# Designing a minibinder for U2 small nuclear ribonucleoprotein A'

The target was U2 small nuclear ribonucleoprotein A' from saccharomyceta.

Target sequence: MRLTTDLINSSLSFINCITERELDLRGHKISAIENMGAARDNDAIDLTDNDIAQLGNFPLQPRLHTLFVAQNRISSIQQNISSSIPNLTTLVLTKNRLTELADLDPLSGFGELVYLTLVGNPVTSKENYRYWVIWHCPSVRFLDFAKVRESERIKAKELFGSAEESTALATRAQT

Starting binder: MTEEEKKEIFDKRLELMDKSMEYLKSQGYDPTQLEKELIYLAFLLIAIDDDDEAWDKIRKRAKKYGIID

All structures and effects on binding described here were predicted by computation, and none was measured.

## Helix 2 and its neighbours

Round 1 tested p.Thr32Ser, which was predicted to be neutral and was not kept. Thr32, in the binder's helix 2, had hydrogen-bonded to target Gln71. Serine retained a hydroxyl and bonded to target Arg26 instead, apparently an even trade.

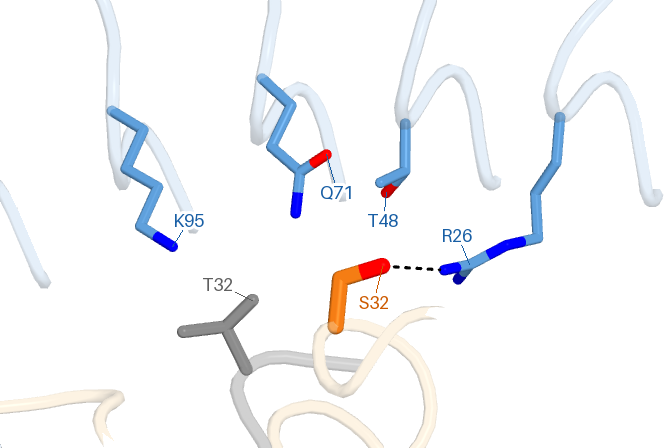
The p.Thr32Ser site with target Arg26, Thr48 and Gln71, with the old side chain gray, the new one orange and target residues blue. Each close-up shows one of several predicted models, with close polar atoms joined by dashes; the description keeps to bonds found in a majority of the models.

In round 2, p.Asp30Phe/p.Lys36Glu/p.Phe43Met made no appreciable difference in silico, so the baseline stood. Binder Lys36 had formed salt bridges with target Glu22 and Asp46 while lying near the like-charged Arg26. Glutamate reversed those relationships, so this mixed patch may accommodate either charge. Binder Met43 packed against target Thr90 and Tyr115 instead of Ile18, and binder Phe30 found no steady partner.

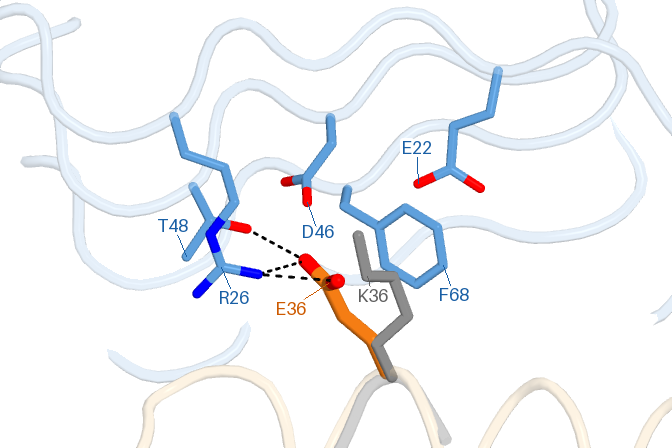
The p.Lys36Glu site with target Glu22, Arg26 and Asp46.

Round 3, p.Glu35Arg/p.Tyr40Met/p.Phe43Tyr, was predicted to be strongly deleterious and was discarded. Binder Glu35 had hydrogen-bonded to target Thr94, binder Tyr40 to target Asn16 and Glu22, and binder Phe43 had touched target Ile18. The variant could not be placed reliably, leaving no new contacts to interpret.

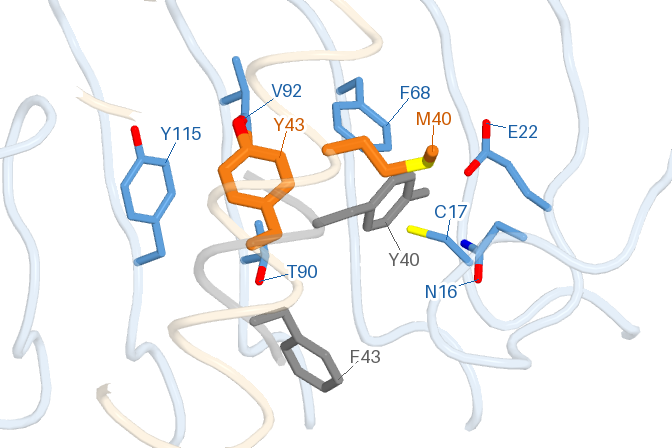
The p.Tyr40Met/p.Phe43Tyr sites with target Asn16, Glu22, Phe68 and Tyr115.

With p.Leu38Phe/p.Phe43Ile/p.Arg59Phe, round 4 outperformed the baseline in silico by a wide margin and replaced it. Binder Phe38 preserved leucine's contact with target Phe145, while binder Ile43 shifted from target Ile18 to Tyr115. In helix 3, binder Phe59 exchanged arginine's hydrogen bond to the backbone of target Phe145 for packing against that residue and Ala146. Surrounding Phe145 with aromatic rings plausibly buried more nonpolar surface, although no single mutation could be credited.

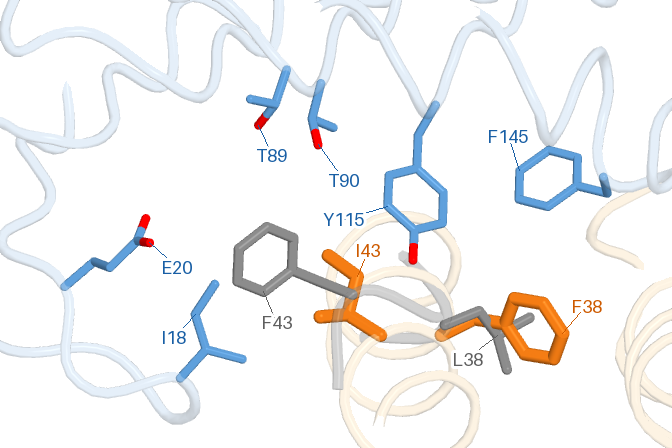
The p.Leu38Phe/p.Phe43Ile sites with target Ile18, Tyr115 and Phe145.

Round 5 introduced p.Thr32Arg/p.Tyr40Trp/p.Leu44Tyr, which badly underperformed in silico and was dropped. Binder Arg32 only grazed target Lys95, giving up threonine's contacts with target Arg26, Thr48 and Gln71. Binder Trp40 still hydrogen-bonded to target Glu22 but lost Asn16, and binder Tyr44 touched target Ile18 as leucine had. The larger side chains may have fitted these polar sites poorly.

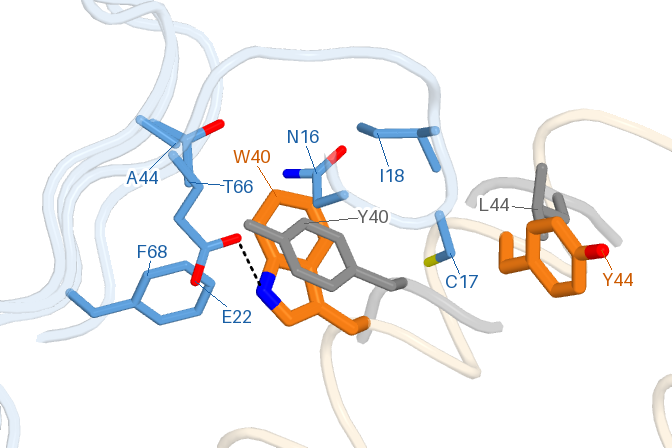
The p.Tyr40Trp/p.Leu44Tyr sites with target Asn16, Ile18, Glu22 and Phe68.

The prediction for round 6, p.Asp30Glu/p.Phe38Leu/p.Ile67Glu, was severely deleterious, and the baseline was retained. Binder positions 38 and 67 both lost their packing against target Phe145, while Glu30 in the binder's loop made no stable contact. Shrinking one nonpolar neighbour of that ring and charging another probably weakened the hydrophobic cluster.

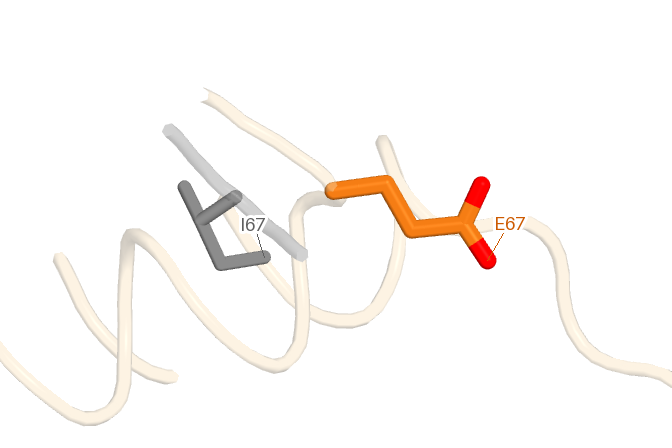
The p.Ile67Glu site, with the old binder laid onto the new pose and no target residue near enough to draw.

In round 7, p.Glu35Lys/p.Tyr40Trp/p.Trp55His fell far below the baseline in silico and was rejected. The original binder residues had engaged target Thr94, the Asn16/Glu22 pair and Phe142, respectively. No trustworthy binding arrangement emerged. As in round 3, a positive charge at binder position 35 accompanied the loss of Tyr40, so their effects could not be separated.

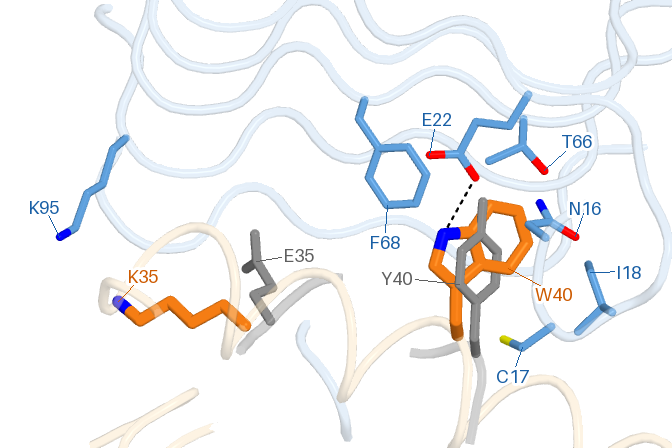
The p.Glu35Lys/p.Tyr40Trp sites with target Asn16, Glu22 and Lys95.

## Polar contacts along helix 2

Round 8, p.Gln33Asn, was predicted to be deleterious and was set aside. Binder Asn33 hydrogen-bonded to target Arg26, which glutamine had only brushed. However, binder Thr32 lost its own bond to Arg26 and its packing against target Thr48. The new bond seemed to come at the expense of better contacts nearby.

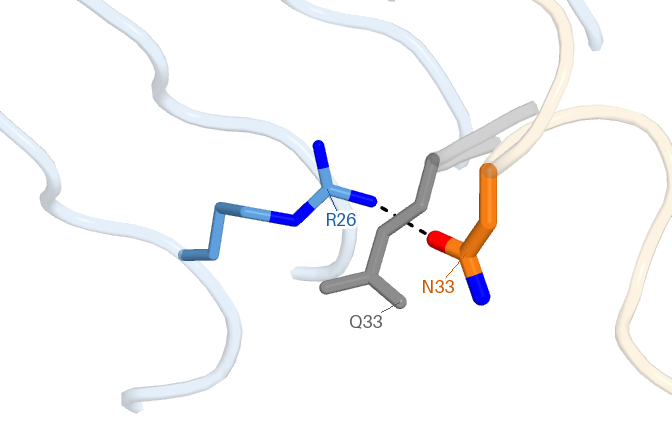
The p.Gln33Asn site with target Arg26.

In round 9, p.Ala42Ser was predicted to be beneficial and joined the baseline. Binder Ala42 had lacked a steady partner, whereas serine hydrogen-bonded to target Tyr115. A hydroxyl adds little bulk, which probably let it reach the tyrosine without disturbing the surrounding packing.

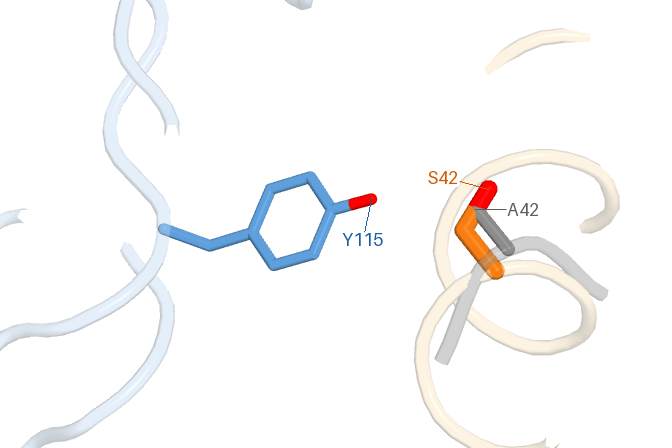
The p.Ala42Ser site with target Tyr115.

Tested alone in round 10, p.Tyr40Met underperformed in silico, so tyrosine stayed. Binder Met40 still packed against target Asn16, Cys17 and Phe68, but lost the hydrogen bonds to Asn16 and Glu22 and the contact with Ile18. This site appeared to need both a broad ring and a polar tip.

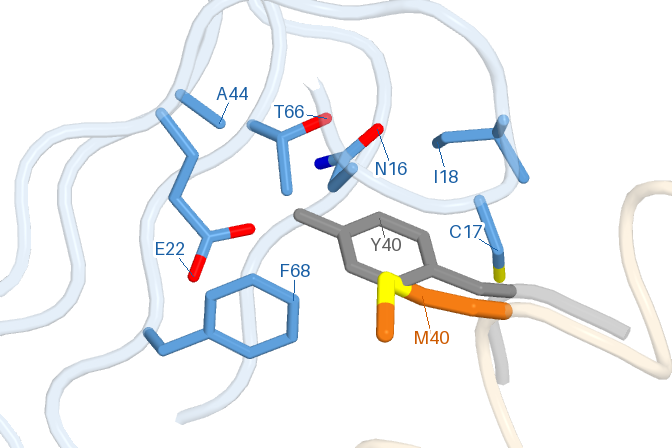
The p.Tyr40Met site with target Asn16, Ile18, Glu22 and Phe68.

## The loops, helix 3 and the helix 2 flank

Round 11 combined p.Asp30Phe/p.Gln33Glu/p.Asp52Glu, proved strongly deleterious in the prediction and was not adopted. In the current baseline, binder Asp30, Thr32 and Gln33 all made polar contacts with target Arg26, and every one disappeared. Binder Glu52 retained the salt bridges to target Lys147 and Arg149, making the losses around Arg26 the likelier cause. Phe30 had been tolerated in round 2, when there was no salt bridge to lose there.

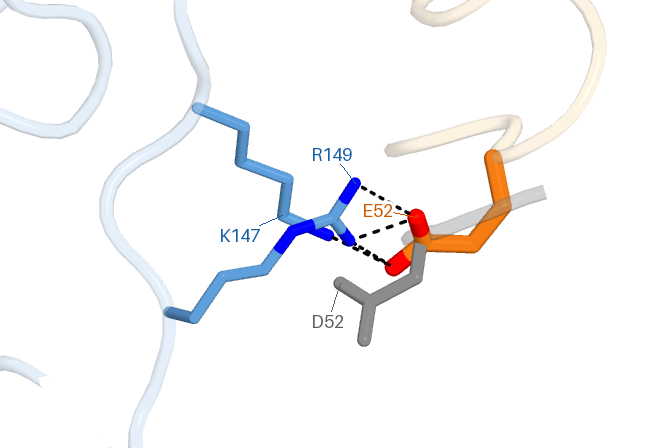
The p.Asp52Glu site with target Lys147 and Arg149.

For round 12, p.Glu37Thr was computed to be neutral, and the baseline stayed unchanged. Binder Glu37 had scarcely reached target Cys17 and threonine made no lasting contact, consistent with a peripheral position.

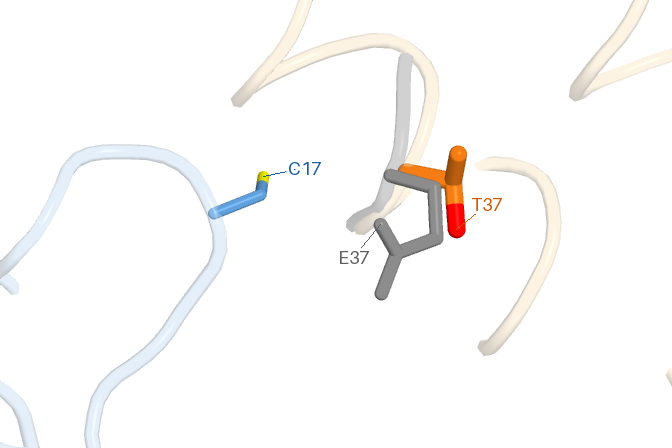
The p.Glu37Thr site with target Cys17.

Round 13, p.Glu37Thr/p.Asp49Leu/p.Trp55Gln, outperformed the baseline in silico, and all three mutations were carried forward. Neither binder Thr37 nor Leu49 steadily touched the target. Binder Gln55 kept only target Phe142 from tryptophan's broad footprint, which had included Tyr115, Phe145 and Lys147. Meanwhile, binder Asp56 gained a salt bridge to target Lys147 and binder Ile43 reached target Ile18. A slimmer residue may have let the helices settle differently, but this round did not isolate that effect.

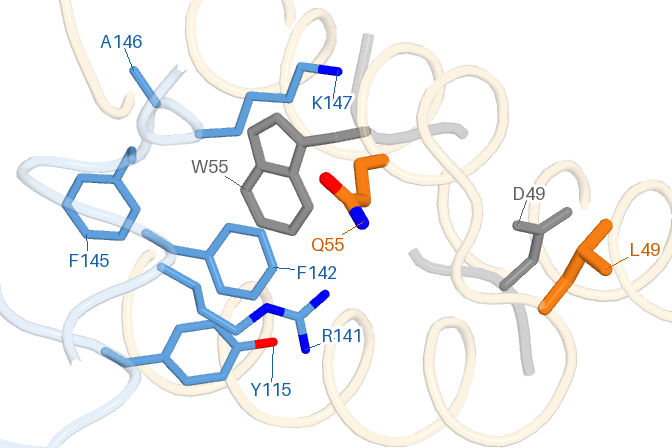
The p.Asp49Leu/p.Trp55Gln sites with target Tyr115, Phe142, Phe145 and Lys147.

In round 14, p.Thr32Phe/p.Gln33Phe/p.Phe59Val underperformed heavily in silico and was abandoned. Binder Phe32 gained packing but could not hydrogen-bond to target Arg26, which binder Phe33 hardly reached. Binder Val59 lost phenylalanine's packing against target Tyr115, Phe142 and Phe145, and the bond from binder Ser42 to Tyr115 vanished. Both the polar and the aromatic patches were probably weakened.

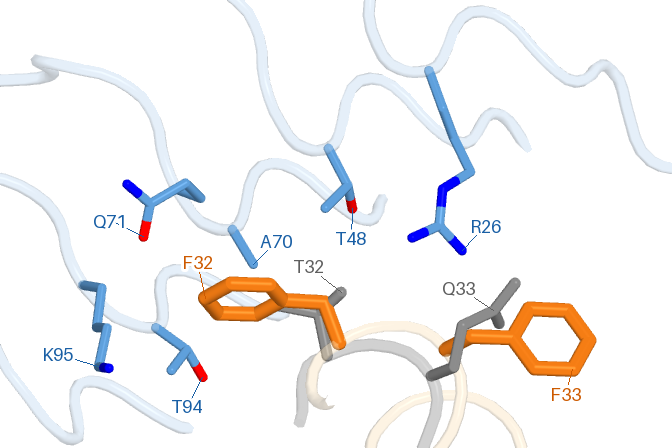
The p.Thr32Phe/p.Gln33Phe sites with target Arg26, Thr48, Gln71 and Lys95.

Round 15 brought p.Gln33Trp/p.Leu44Arg/p.Gln55Trp, a set predicted to be deleterious and not retained. Binder Trp33 and Arg44 kept the existing contacts with target Arg26 and Ile18, respectively. Binder Trp55 spread onto target Tyr115, Arg141 and Lys147, while binder Ile39 and Ser42 lost their hold on Tyr115. The large ring may have displaced more useful interactions.

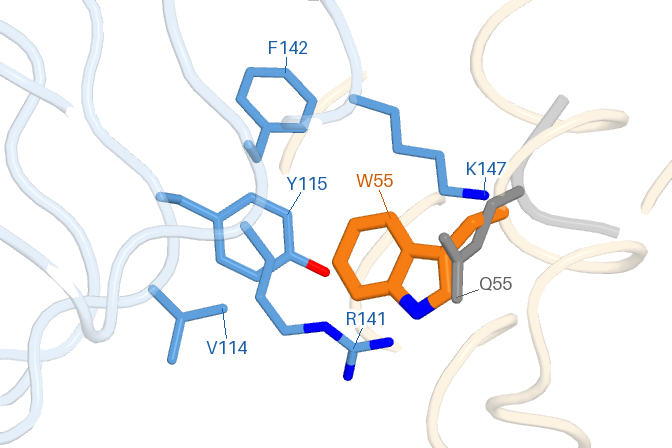
The p.Gln55Trp site with target Tyr115, Arg141, Phe142 and Lys147.

A strongly deleterious prediction ruled out round 16, p.Asp30Ala/p.Phe38Leu/p.Tyr40Met. Binder Ala30 could not form the salt bridge to target Arg26, and binder Met40 again lacked the bonds to target Asn16 and Glu22. Binder Leu38 still touched target Phe145, but binder Ser42 lost its bond to target Tyr115. The polar losses probably added up.

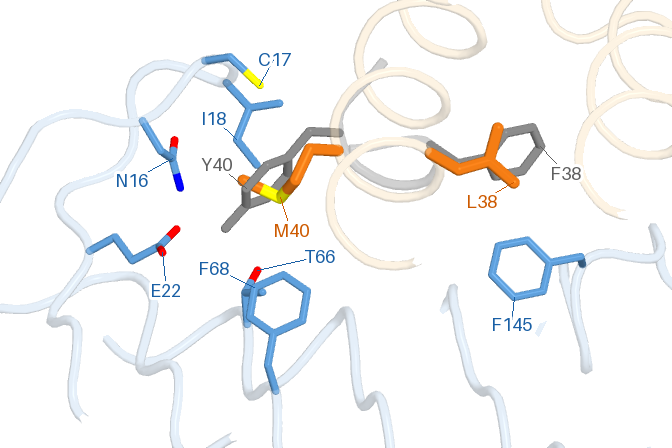
The p.Phe38Leu/p.Tyr40Met sites with target Asn16, Glu22 and Phe145.

In round 17, p.Gln33Met/p.Lys36Arg/p.Asp52Glu matched the baseline in silico without replacing it. Binder Arg36 kept the salt bridge to target Glu22, though not to Asp46, and binder Glu52 still paired with target Lys147. Binder Met33 drew back from target Arg26. Conserving the charges apparently preserved enough of the interface.

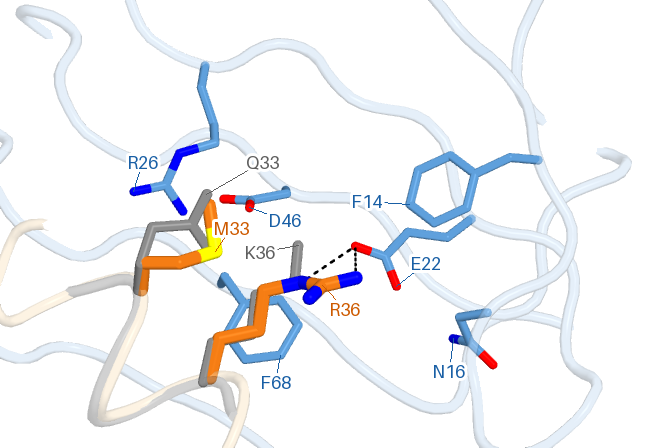
The p.Gln33Met/p.Lys36Arg sites with target Glu22, Arg26 and Asp46.

Round 18 tested p.Gln55Trp alone, which underperformed in silico, so glutamine remained. Binder Trp55 added packing against target Tyr115 and Lys147 and a hydrogen bond to the backbone of Phe145. As in round 15, however, binder Ile39 and Ser42 lost contact with Tyr115. Tryptophan had coexisted with the Ser42 bond in round 9, so any competition between them probably depended on the rest of the design.

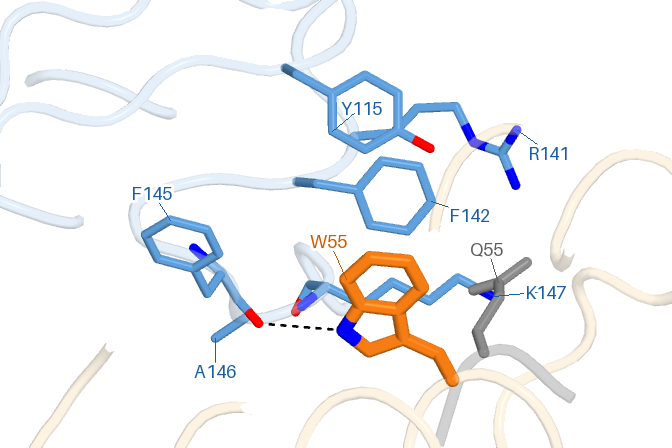
The p.Gln55Trp site with target Tyr115, Phe142, Phe145 and Lys147.

## The interface as a whole

The best design came from round 13 and far outperformed the starting binder in silico, with a confidently modelled interface. It carried p.Glu37Thr/p.Leu38Phe/p.Ala42Ser/p.Phe43Ile/p.Asp49Leu/p.Trp55Gln/p.Arg59Phe.

Final binder: MTEEEKKEIFDKRLELMDKSMEYLKSQGYDPTQLEKTFIYLSILLIAILDDDEAQDKIFKRAKKYGIID

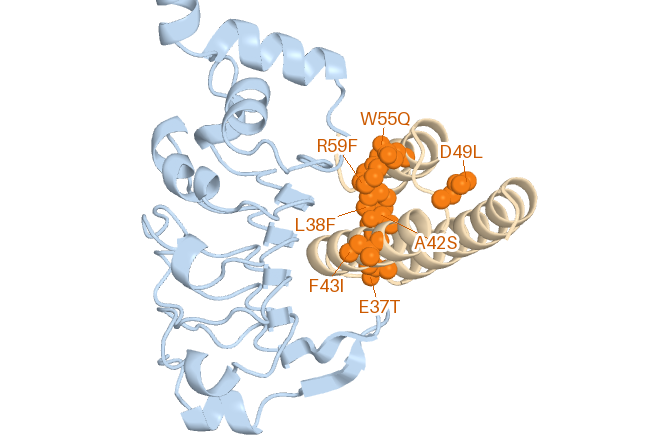
The whole final complex, with the target pale blue, the binder pale orange and side chains that differ from the start as orange spheres.

The predictions favored a nonpolar cluster over target Tyr115, Phe142 and Phe145. The binder supplied it with phenylalanines at 38 and 59 and isoleucines at 39, 43, 46, 67 and 68, although the evidence came from combined mutations. Single mutations supported three binder choices directly: Tyr40 to bond with target Asn16 and Glu22, a small hydroxyl at 42 for target Tyr115, and glutamine over tryptophan at 55.

Around that core, the favored design placed binder Asp30 and Thr32 against target Arg26, and binder Glu35 against target Thr94. Binder aspartates at 50, 52 and 56 faced target Arg141, Lys147 and Arg149. Binder positions 36 and 37 appeared more forgiving.

The predictions argued against replacing binder Tyr40 or shortening Gln33 to asparagine. They also disfavored combinations that put bulk at binder position 32, positive charge at 35, or smaller or charged residues around target Phe145. An added contact was worth little when neighbouring residues lost theirs.